Interviewer: The target is a bacterial addiction module toxin of the HicA family: MAGYLRELKRLLTEAGCEYIRPGKGDHEIWRSPISNRHFTVDSGTKSRHTANETLKQAGLPKAF

The starting antibody Fv, with heavy (H:) and light (L:) chains each numbered sequentially, is: VH: EVQLVESGGGVVQPGGSLRLSCAASGFNFNYRAMSWIRQAPGKGLEWVSGIYLNEYLIYYRDSVKGRFTISRDNSRKTLYLQMNSLRAEDTAVYYCARLFYPYEDEPEEDYWGQGTTVTVSS VL: DIVMTQTPLSLPVTPGEPASISCRSNQDLTGESGNTYLEWYLQKPGQSPRLLIYKVSNRFSGVPDRFSGSGAGTDFTLRISRVEAEDVGVYYCMQKHNFRHTFGQGTKVDIK

Predicted structure:
């Protein structure tokens, strides 16, 4: 059960973020037009805290 | 079943105001991206405004920016469009929509309301 | 705004024959990811639009395989390999980049 990952990716995509390329390990590299930065999405995003930290790196408010 | 039902359309004179509402049901409305799209008589579709992450990100087409305000009320599961300083060119059927945003694993279906008609005439 | 230009604006067709609709943007739609968020919609008379194709070439669920999309950069095409009577309506391309979506003008497909 992937917990938060699917909903996290939906929120990121709706906010205009996009997947760019694979990162190290189980990570993906995404870009946010809000923060103008690249950030990582862990394929094992199973906790609310990790999901909200990813949103923060994207320049987005907490959702979990 | 997902449903989107628009209301609040009518006939107004140029310079007038209207507030459109879209009642949503059948899905978790909170944090879902929502859009207003319009279609003038005999013309094509035109995206008007979108609201993302509740009200954190809001965007307008240039021709309505400063005149229209999109908002939402999650407790009432309702999307709004406040339209001020209306012009004849704003005459259209206005649709509320939850548009599909692709991601790798699973595409979602678009949902559109049946529309509400706004007529701006002198 | 990104401007999407469709040609033709009116396309009379004979059932069983192929049809093609062109969509051109005023800006390159290829993002850093390599993805292009270009969609095709069909609006049948008296109905809301429905999605046919997303990300240039992917058919949405339930869309017949006679519909196909292609293109890159600024130039995109929707092709119907054999038009059926149920395919009449107005076809729109739409780009979904950068929060500000834009539609093409629409192409009315009608039986001649």

Designer: Every structure and effect on binding here is a computed prediction, presumably reasonable but not measured.

Interviewer: Predict the direction in which H:Y103F + H:E104D shifts affinity for the target.

Designer: Upward; affinity likely rises. In CDR-H3, H:Y103 only grazes the target's R6 and T13, while phenylalanine lies against R6, K9, R10 and T13, probably suiting the nonpolar stretches of these helix side chains. H:E104 skims target Y19, whereas the shorter aspartate forms a salt bridge with R6. Either edit could be responsible, and both carry forward.

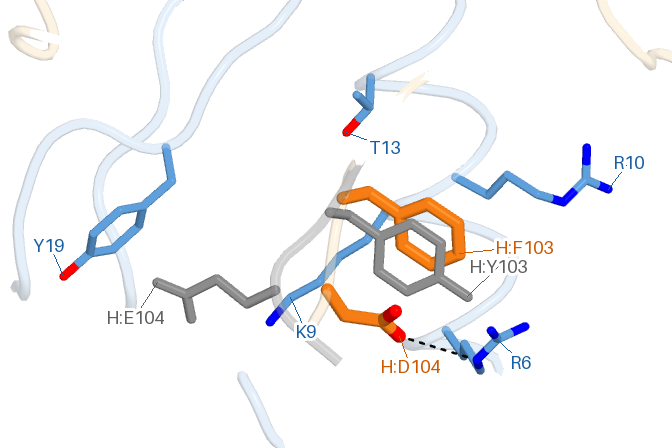
H:Y103F + H:E104D near target R6, K9, R10, T13 and Y19, with old side chains gray, new ones orange and target residues blue. Each close-up shows one of several predicted models, with close polar atoms joined by dashes; the text counts only contacts that most of the models share.

Interviewer: Tell me what H:F103Y + L:E32I does to affinity.

Designer: It lowers predicted affinity sharply, and the antibody cannot be placed reliably. In the best design so far, L:E32 of CDR-L1 touches target I20, pairs with R31 and hydrogen-bonds to H38. Isoleucine can make neither polar bond, a plausible cause, though the hydroxyl restored at H:103 may contribute.

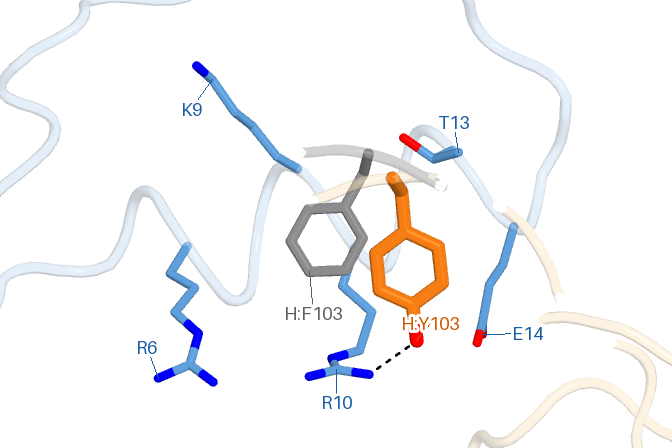
H:F103Y beside target R6, K9, R10, T13 and E14.

Interviewer: Real talk, is H:Y56L + L:E32N bad news for binding?

Designer: Yes, predicted binding suffers badly, again with no trustworthy pose. H:Y56 in CDR-H2 rests on the target's L60 and P61 and hydrogen-bonds to the G59 backbone. Leucine lacks its ring and hydroxyl, while asparagine at L:32 lacks the charge that attracts target R31. Both losses could matter.

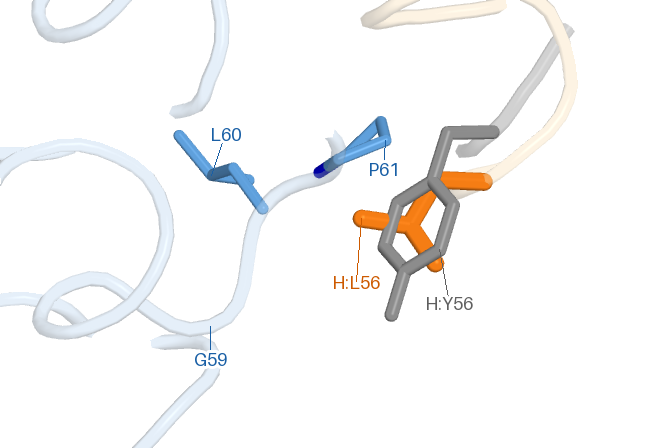
H:Y56L beside target G59, L60 and P61.

Interviewer: Which way does H:P102Y + L:G31Y shift affinity?

Designer: Downward; affinity likely drops steeply. H:102 only brushes target T13 either way. Tyrosine at L:31 leans on target E18, which glycine hardly reaches, but H:L53 loses P61, H:F103 loses T13 and L:F99 loses I34, despite new contacts elsewhere. Replacing proline and glycine may disturb the loop shapes.

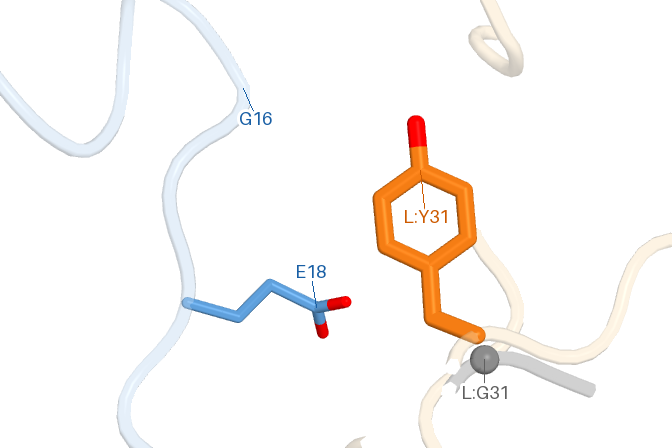
L:G31Y beside target G16 and E18.

Interviewer: What does H:L57I + L:S33F do to affinity?

Designer: It lowers it greatly, by prediction. H:L57 covers target A15 and I34, but isoleucine keeps only A15. Phenylalanine at L:33 spreads over target E18, I20 and R31, giving up serine's hydrogen bond to E18. Neighboring L:E32 loses I20 and its bond to H38, so the ring may be crowding it.

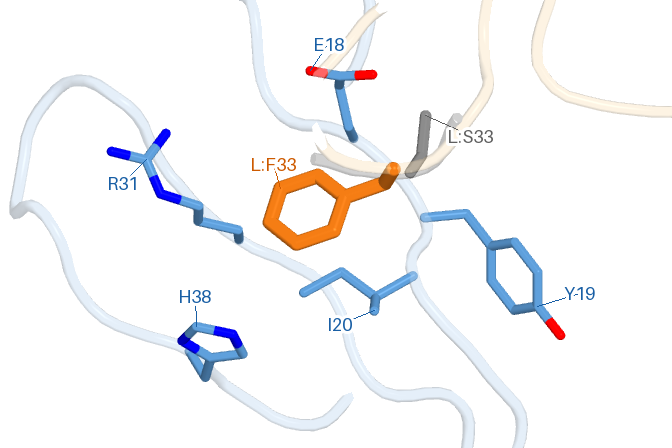
L:S33F among target E18, Y19, I20, R31 and H38.

Interviewer: Is H:Y52S + H:Y56R bad news for binding?

Designer: Yes, binding is expected to suffer heavily, and no dependable complex emerges. H:Y52 has little contact beyond skimming target E14, though shrinking it might unsettle CDR-H2. Arginine at H:56 brings a flexible, charged chain to the nonpolar L60 and P61, which seems a poor match.

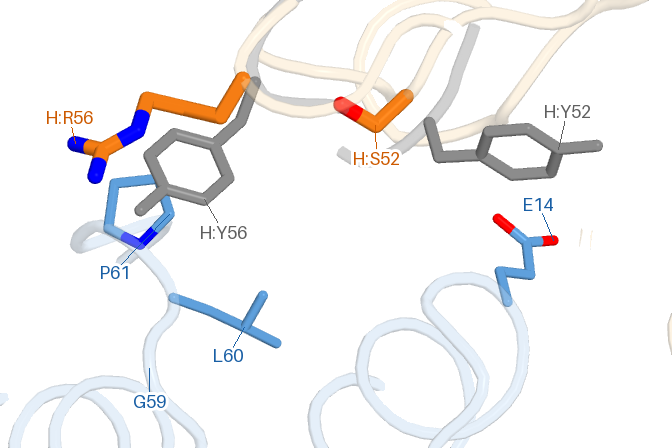
H:Y56R + H:Y52S laid onto the earlier design's pose, near target E14, G59, L60 and P61.

Interviewer: Predict the direction for H:Y31I + H:Y56R.

Designer: Downward; affinity likely drops. In CDR-H1, H:31 moves from target A63 to E7. Arginine at H:56 scarcely reaches P61, and H:L53 slips off L60. CDR-H3 gains bonds to target R6, but these apparently cannot offset the loosened nonpolar patch and the light chain's lost hydrogen bonds to H38 and E18.

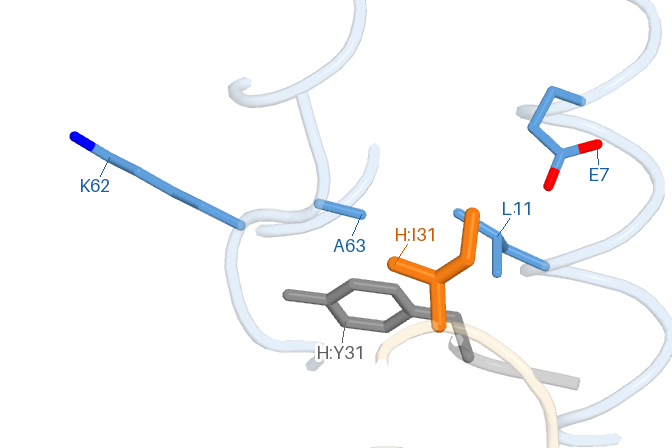
H:Y31I near target E7, L11, K62 and A63.

Interviewer: Tell me what H:Y56R + L:S33A does.

Designer: It lowers computed affinity sharply. Arginine again leaves the target's L60 and P61, just grazing G59. Alanine at L:33 touches target I20 but has no hydroxyl to bond with E18. Each edit removes a contact, so the blame cannot be divided.

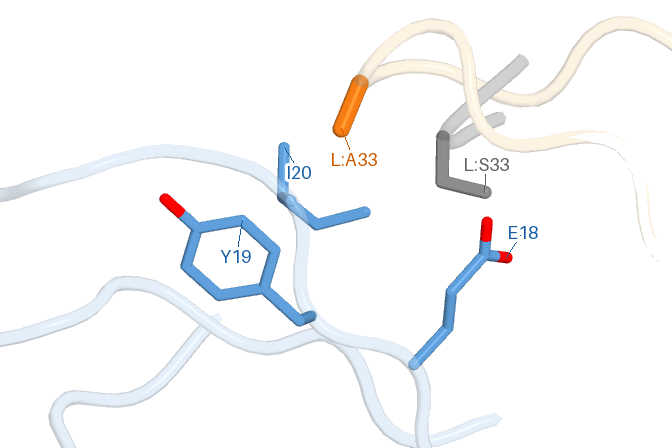
L:S33A beside target E18, Y19 and I20.

Interviewer: Real talk, is H:F103Y + L:F99H bad news?

Designer: No, it's neutral news; predicted binding is about the same. Tyrosine at H:103 keeps target R10 and T13 but leaves R6 and K9. In CDR-L3, L:F99 covers target A15, G16, P33 and I34, while histidine instead hydrogen-bonds to the A15 backbone. That bond may compensate for lost packing. Neither edit is kept.

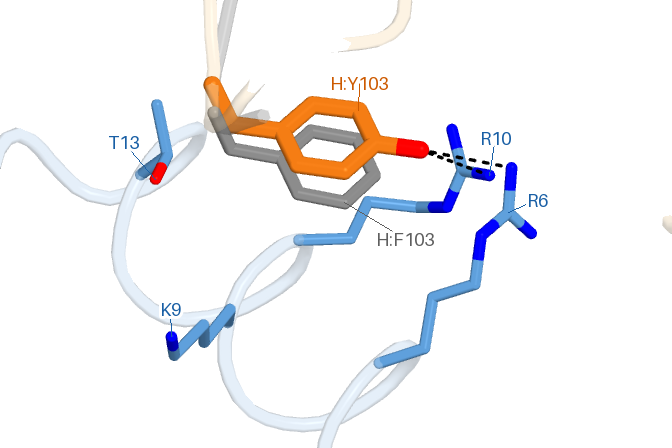
H:F103Y beside target R6, K9, R10 and T13.

Interviewer: Which way does H:Y56Q + L:S33F move affinity?

Designer: Downward; it likely falls. Glutamine at H:56 makes only glancing contact with target P61, which H:L53 also loses. The ring at L:33 again trades the E18 hydrogen bond for contact with E18, I20 and R31, and L:E32 loses I20 and its R31 salt bridge. That fits the crowding idea.

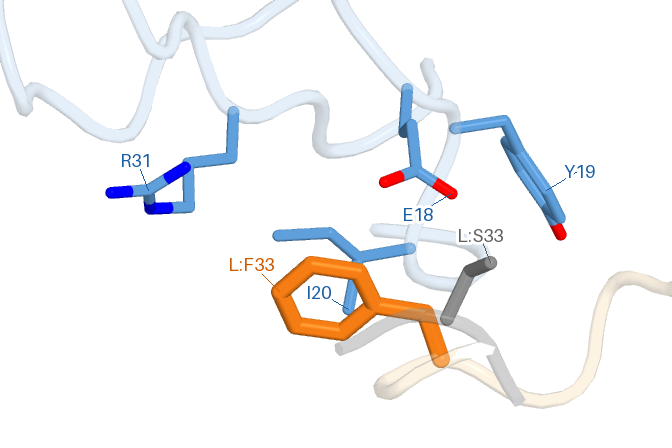
L:S33F among target E18, Y19, I20 and R31.

Interviewer: What does H:Y56E + H:F103Y do to affinity?

Designer: It lowers it, in the prediction. Tyrosine retains H:103's helix contacts this time, but glutamate at H:56 finds no stable partner. H:L53 loses target L60 and P61, and H:L57 loses A15, although H:Y31 and H:Y52 gain hydrogen bonds. I suspect the charge pulls CDR-H2 off the nonpolar surface.

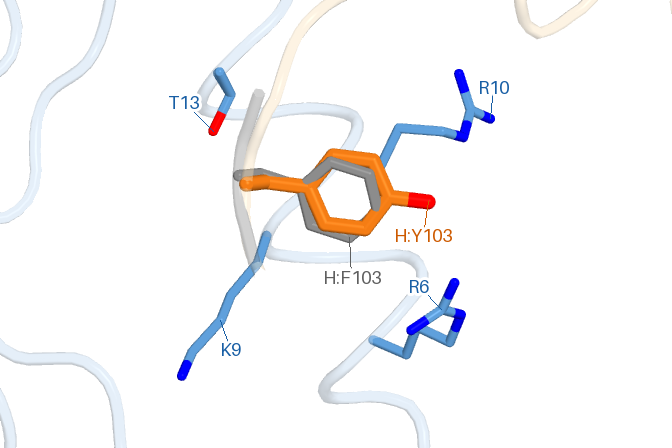
H:F103Y against target R6, K9, R10 and T13.

Interviewer: Is H:F103K + L:N35L bad news for binding?

Designer: Yes, predicted binding suffers severely, with no credible pose. Lysine would put positive charge where phenylalanine meets the target's R6, K9 and R10, so repulsion is plausible. L:N35 only skirts target E18, but leucine there could also play a part.

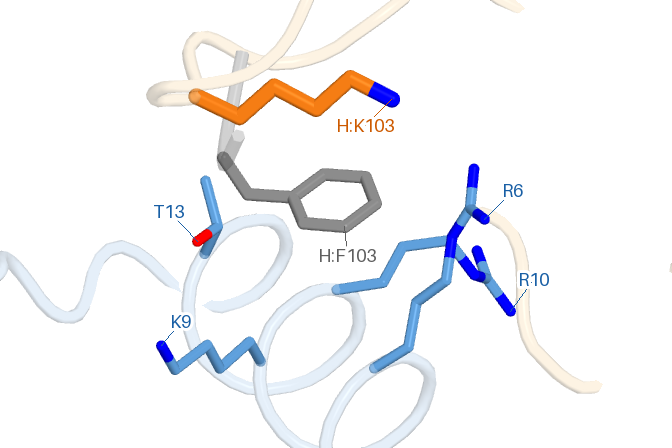
H:F103K beside target R6, K9, R10 and T13.

Interviewer: Predict how H:Y56F + L:Y37K shifts affinity.

Designer: Upward; affinity likely rises. Phenylalanine at H:56 loses the bond to target G59 but stays on L60 and P61, suggesting the ring matters more than the hydroxyl. L:37 exchanges a hydrogen bond to target E18 for contact by an oppositely charged lysine. H:E108 also gains a salt bridge with R6, and L:E32 nestles against R31. Both edits join the best design so far.

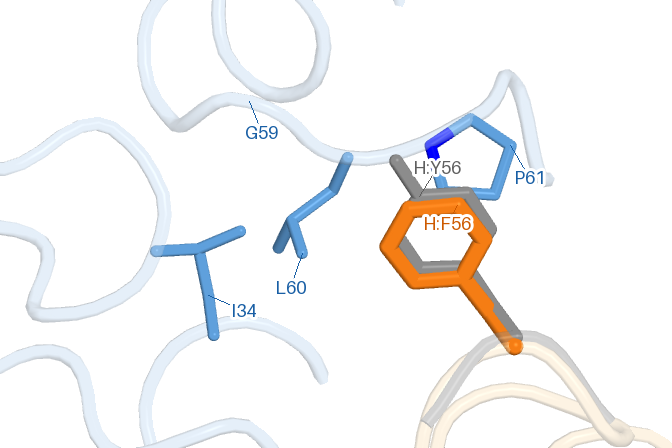
H:Y56F near target I34, G59, L60 and P61.

Interviewer: Tell me what H:F103Y + L:K37Y does to affinity.

Designer: It lowers predicted affinity. Tyrosine at L:37 recovers the hydrogen bond to target E18 but removes the positive charge. At H:103, tyrosine keeps K9, R10 and T13 but loses R6, as does H:E108. The result supports phenylalanine and lysine together, without separating them.

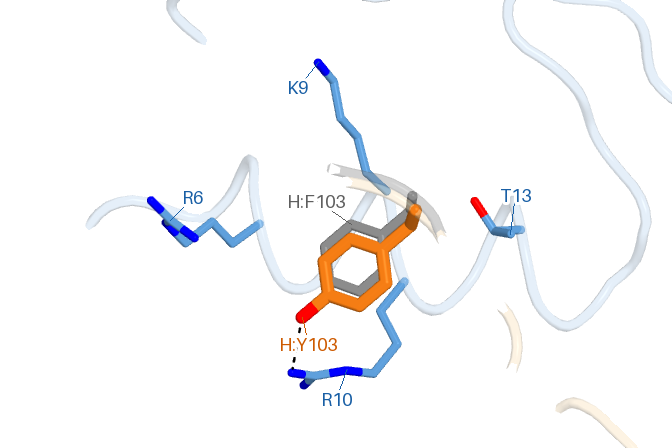
H:F103Y alongside target R6, K9, R10 and T13.

Interviewer: Real talk, is H:F103W + H:D104M bad news?

Designer: Yes, modelled binding suffers. The bulkier tryptophan holds only target K9 and T13. Methionine touches K9 but cannot replace aspartate's salt bridge with R6, and H:E108 loses its own, though H:E106 settles against R6. The loop seems to fit this positive helix less well.

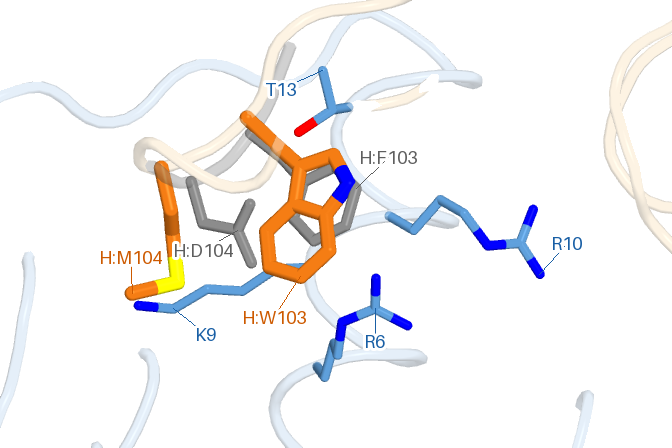
H:F103W + H:D104M beside target R6, K9, R10 and T13.

Interviewer: Which direction does H:Y52A + H:L57H take affinity?

Designer: Downward; affinity likely drops. H:52 remains at the fringe of target E14. The more polar histidine at H:57 leaves I34 and hardly meets A15, while H:L53 loses L11 and L:K37 loses E18. H:E108 also approaches the like-charged E14. Weaker nonpolar packing may let the interface shift.

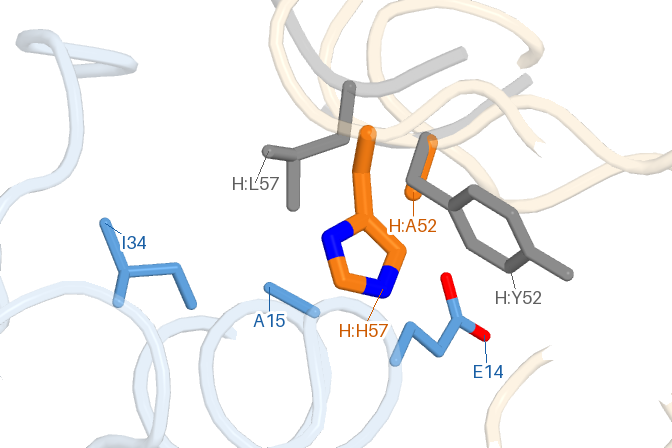
H:L57H + H:Y52A near target E14, A15 and I34.

Interviewer: What does H:D104F + L:G31L do to affinity?

Designer: It leaves predicted affinity about unchanged. Phenylalanine at H:104 rests against target K9, and both that position and H:E108 lose their salt bridges with R6. Leucine at L:31 makes fuller contact with target E18 than glycine does. Gains and losses may cancel, and neither edit is retained.

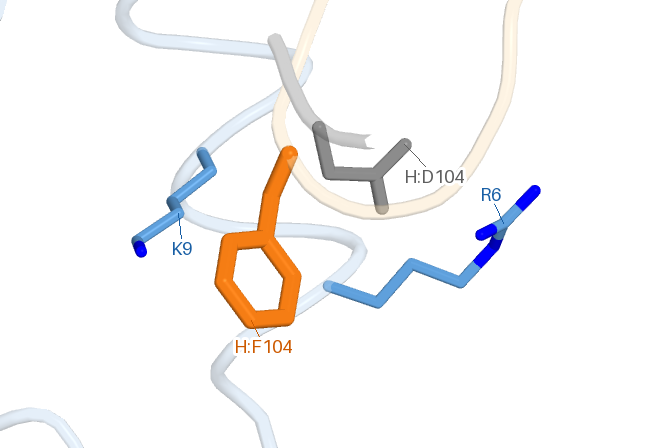
H:D104F beside target R6 and K9.

Interviewer: Is H:Y52I + L:G31L bad news for binding?

Designer: No, good news: predicted binding rises. Where H:Y52 only skims target E14, isoleucine sits against A15, a natural nonpolar pairing. L:L31 again meets E18, now with H:D104 intact, although L:E32 loses some packing against R31. Neither edit is tested alone, and both are kept.

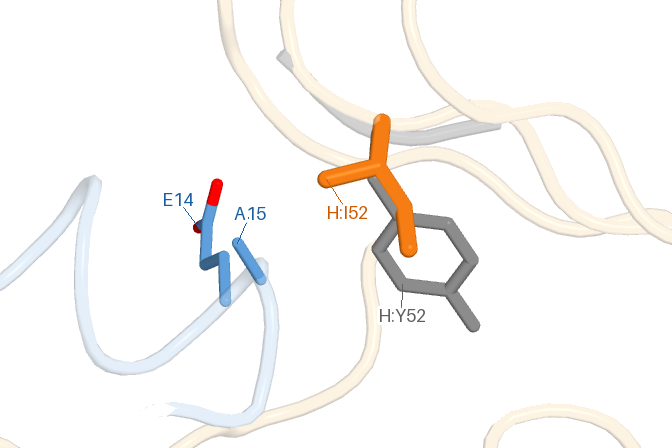
H:Y52I beside target E14 and A15.

Interviewer: Which design comes out best overall?

Designer: The one carrying H:Y52I + H:Y56F + H:Y103F + H:E104D + L:G31L + L:Y37K. It is predicted to bind far better than the start, with a confidently modelled interface: VH: EVQLVESGGGVVQPGGSLRLSCAASGFNFNYRAMSWIRQAPGKGLEWVSGIILNEFLIYYRDSVKGRFTISRDNSRKTLYLQMNSLRAEDTAVYYCARLFYPFDDEPEEDYWGQGTTVTVSS VL: DIVMTQTPLSLPVTPGEPASISCRSNQDLTLESGNTKLEWYLQKPGQSPRLLIYKVSNRFSGVPDRFSGSGAGTDFTLRISRVEAEDVGVYYCMQKHNFRHTFGQGTKVDIK

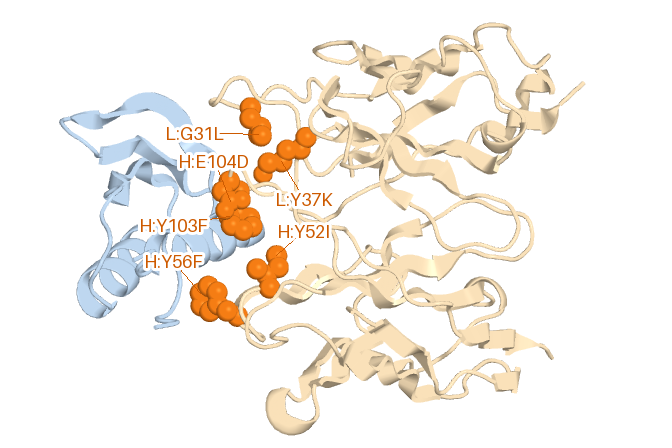
The whole final complex, with the target pale blue, the binder pale orange and side chains that differ from the start as orange spheres.

Interviewer: What does this target want from a binder?

Designer: On the target's helix, the predictions favor phenylalanine at H:103 across R6, K9, R10 and T13, with acids nearby: H:D104 and H:E106 pair with R6, and H:E108 with R10. Target E14 is held by an H:R32 salt bridge, the H:A33 backbone and the H:Y101 ring.

They favor nonpolar side chains in CDR-H2: a ring at H:56 on the target's L60 and P61, H:L53 on L11 and L60, H:I52 on A15 and H:L57 on I34. L:F99 covers A15, G16, P33 and I34, though histidine seems tolerable there.

Along the target's strands, they favor L:E32 for R31 and H38. Around E18, they favor a small hydrogen-bonding L:S33, leucine at L:31 and lysine at L:37, which forms a salt bridge with it in the final design.

Every step changes two positions, so the warnings are inferences. The predictions disfavor losing the ring at H:56, removing the charge at L:32, replacing serine at L:33, changing leucine at H:57, and putting lysine or tryptophan at H:103.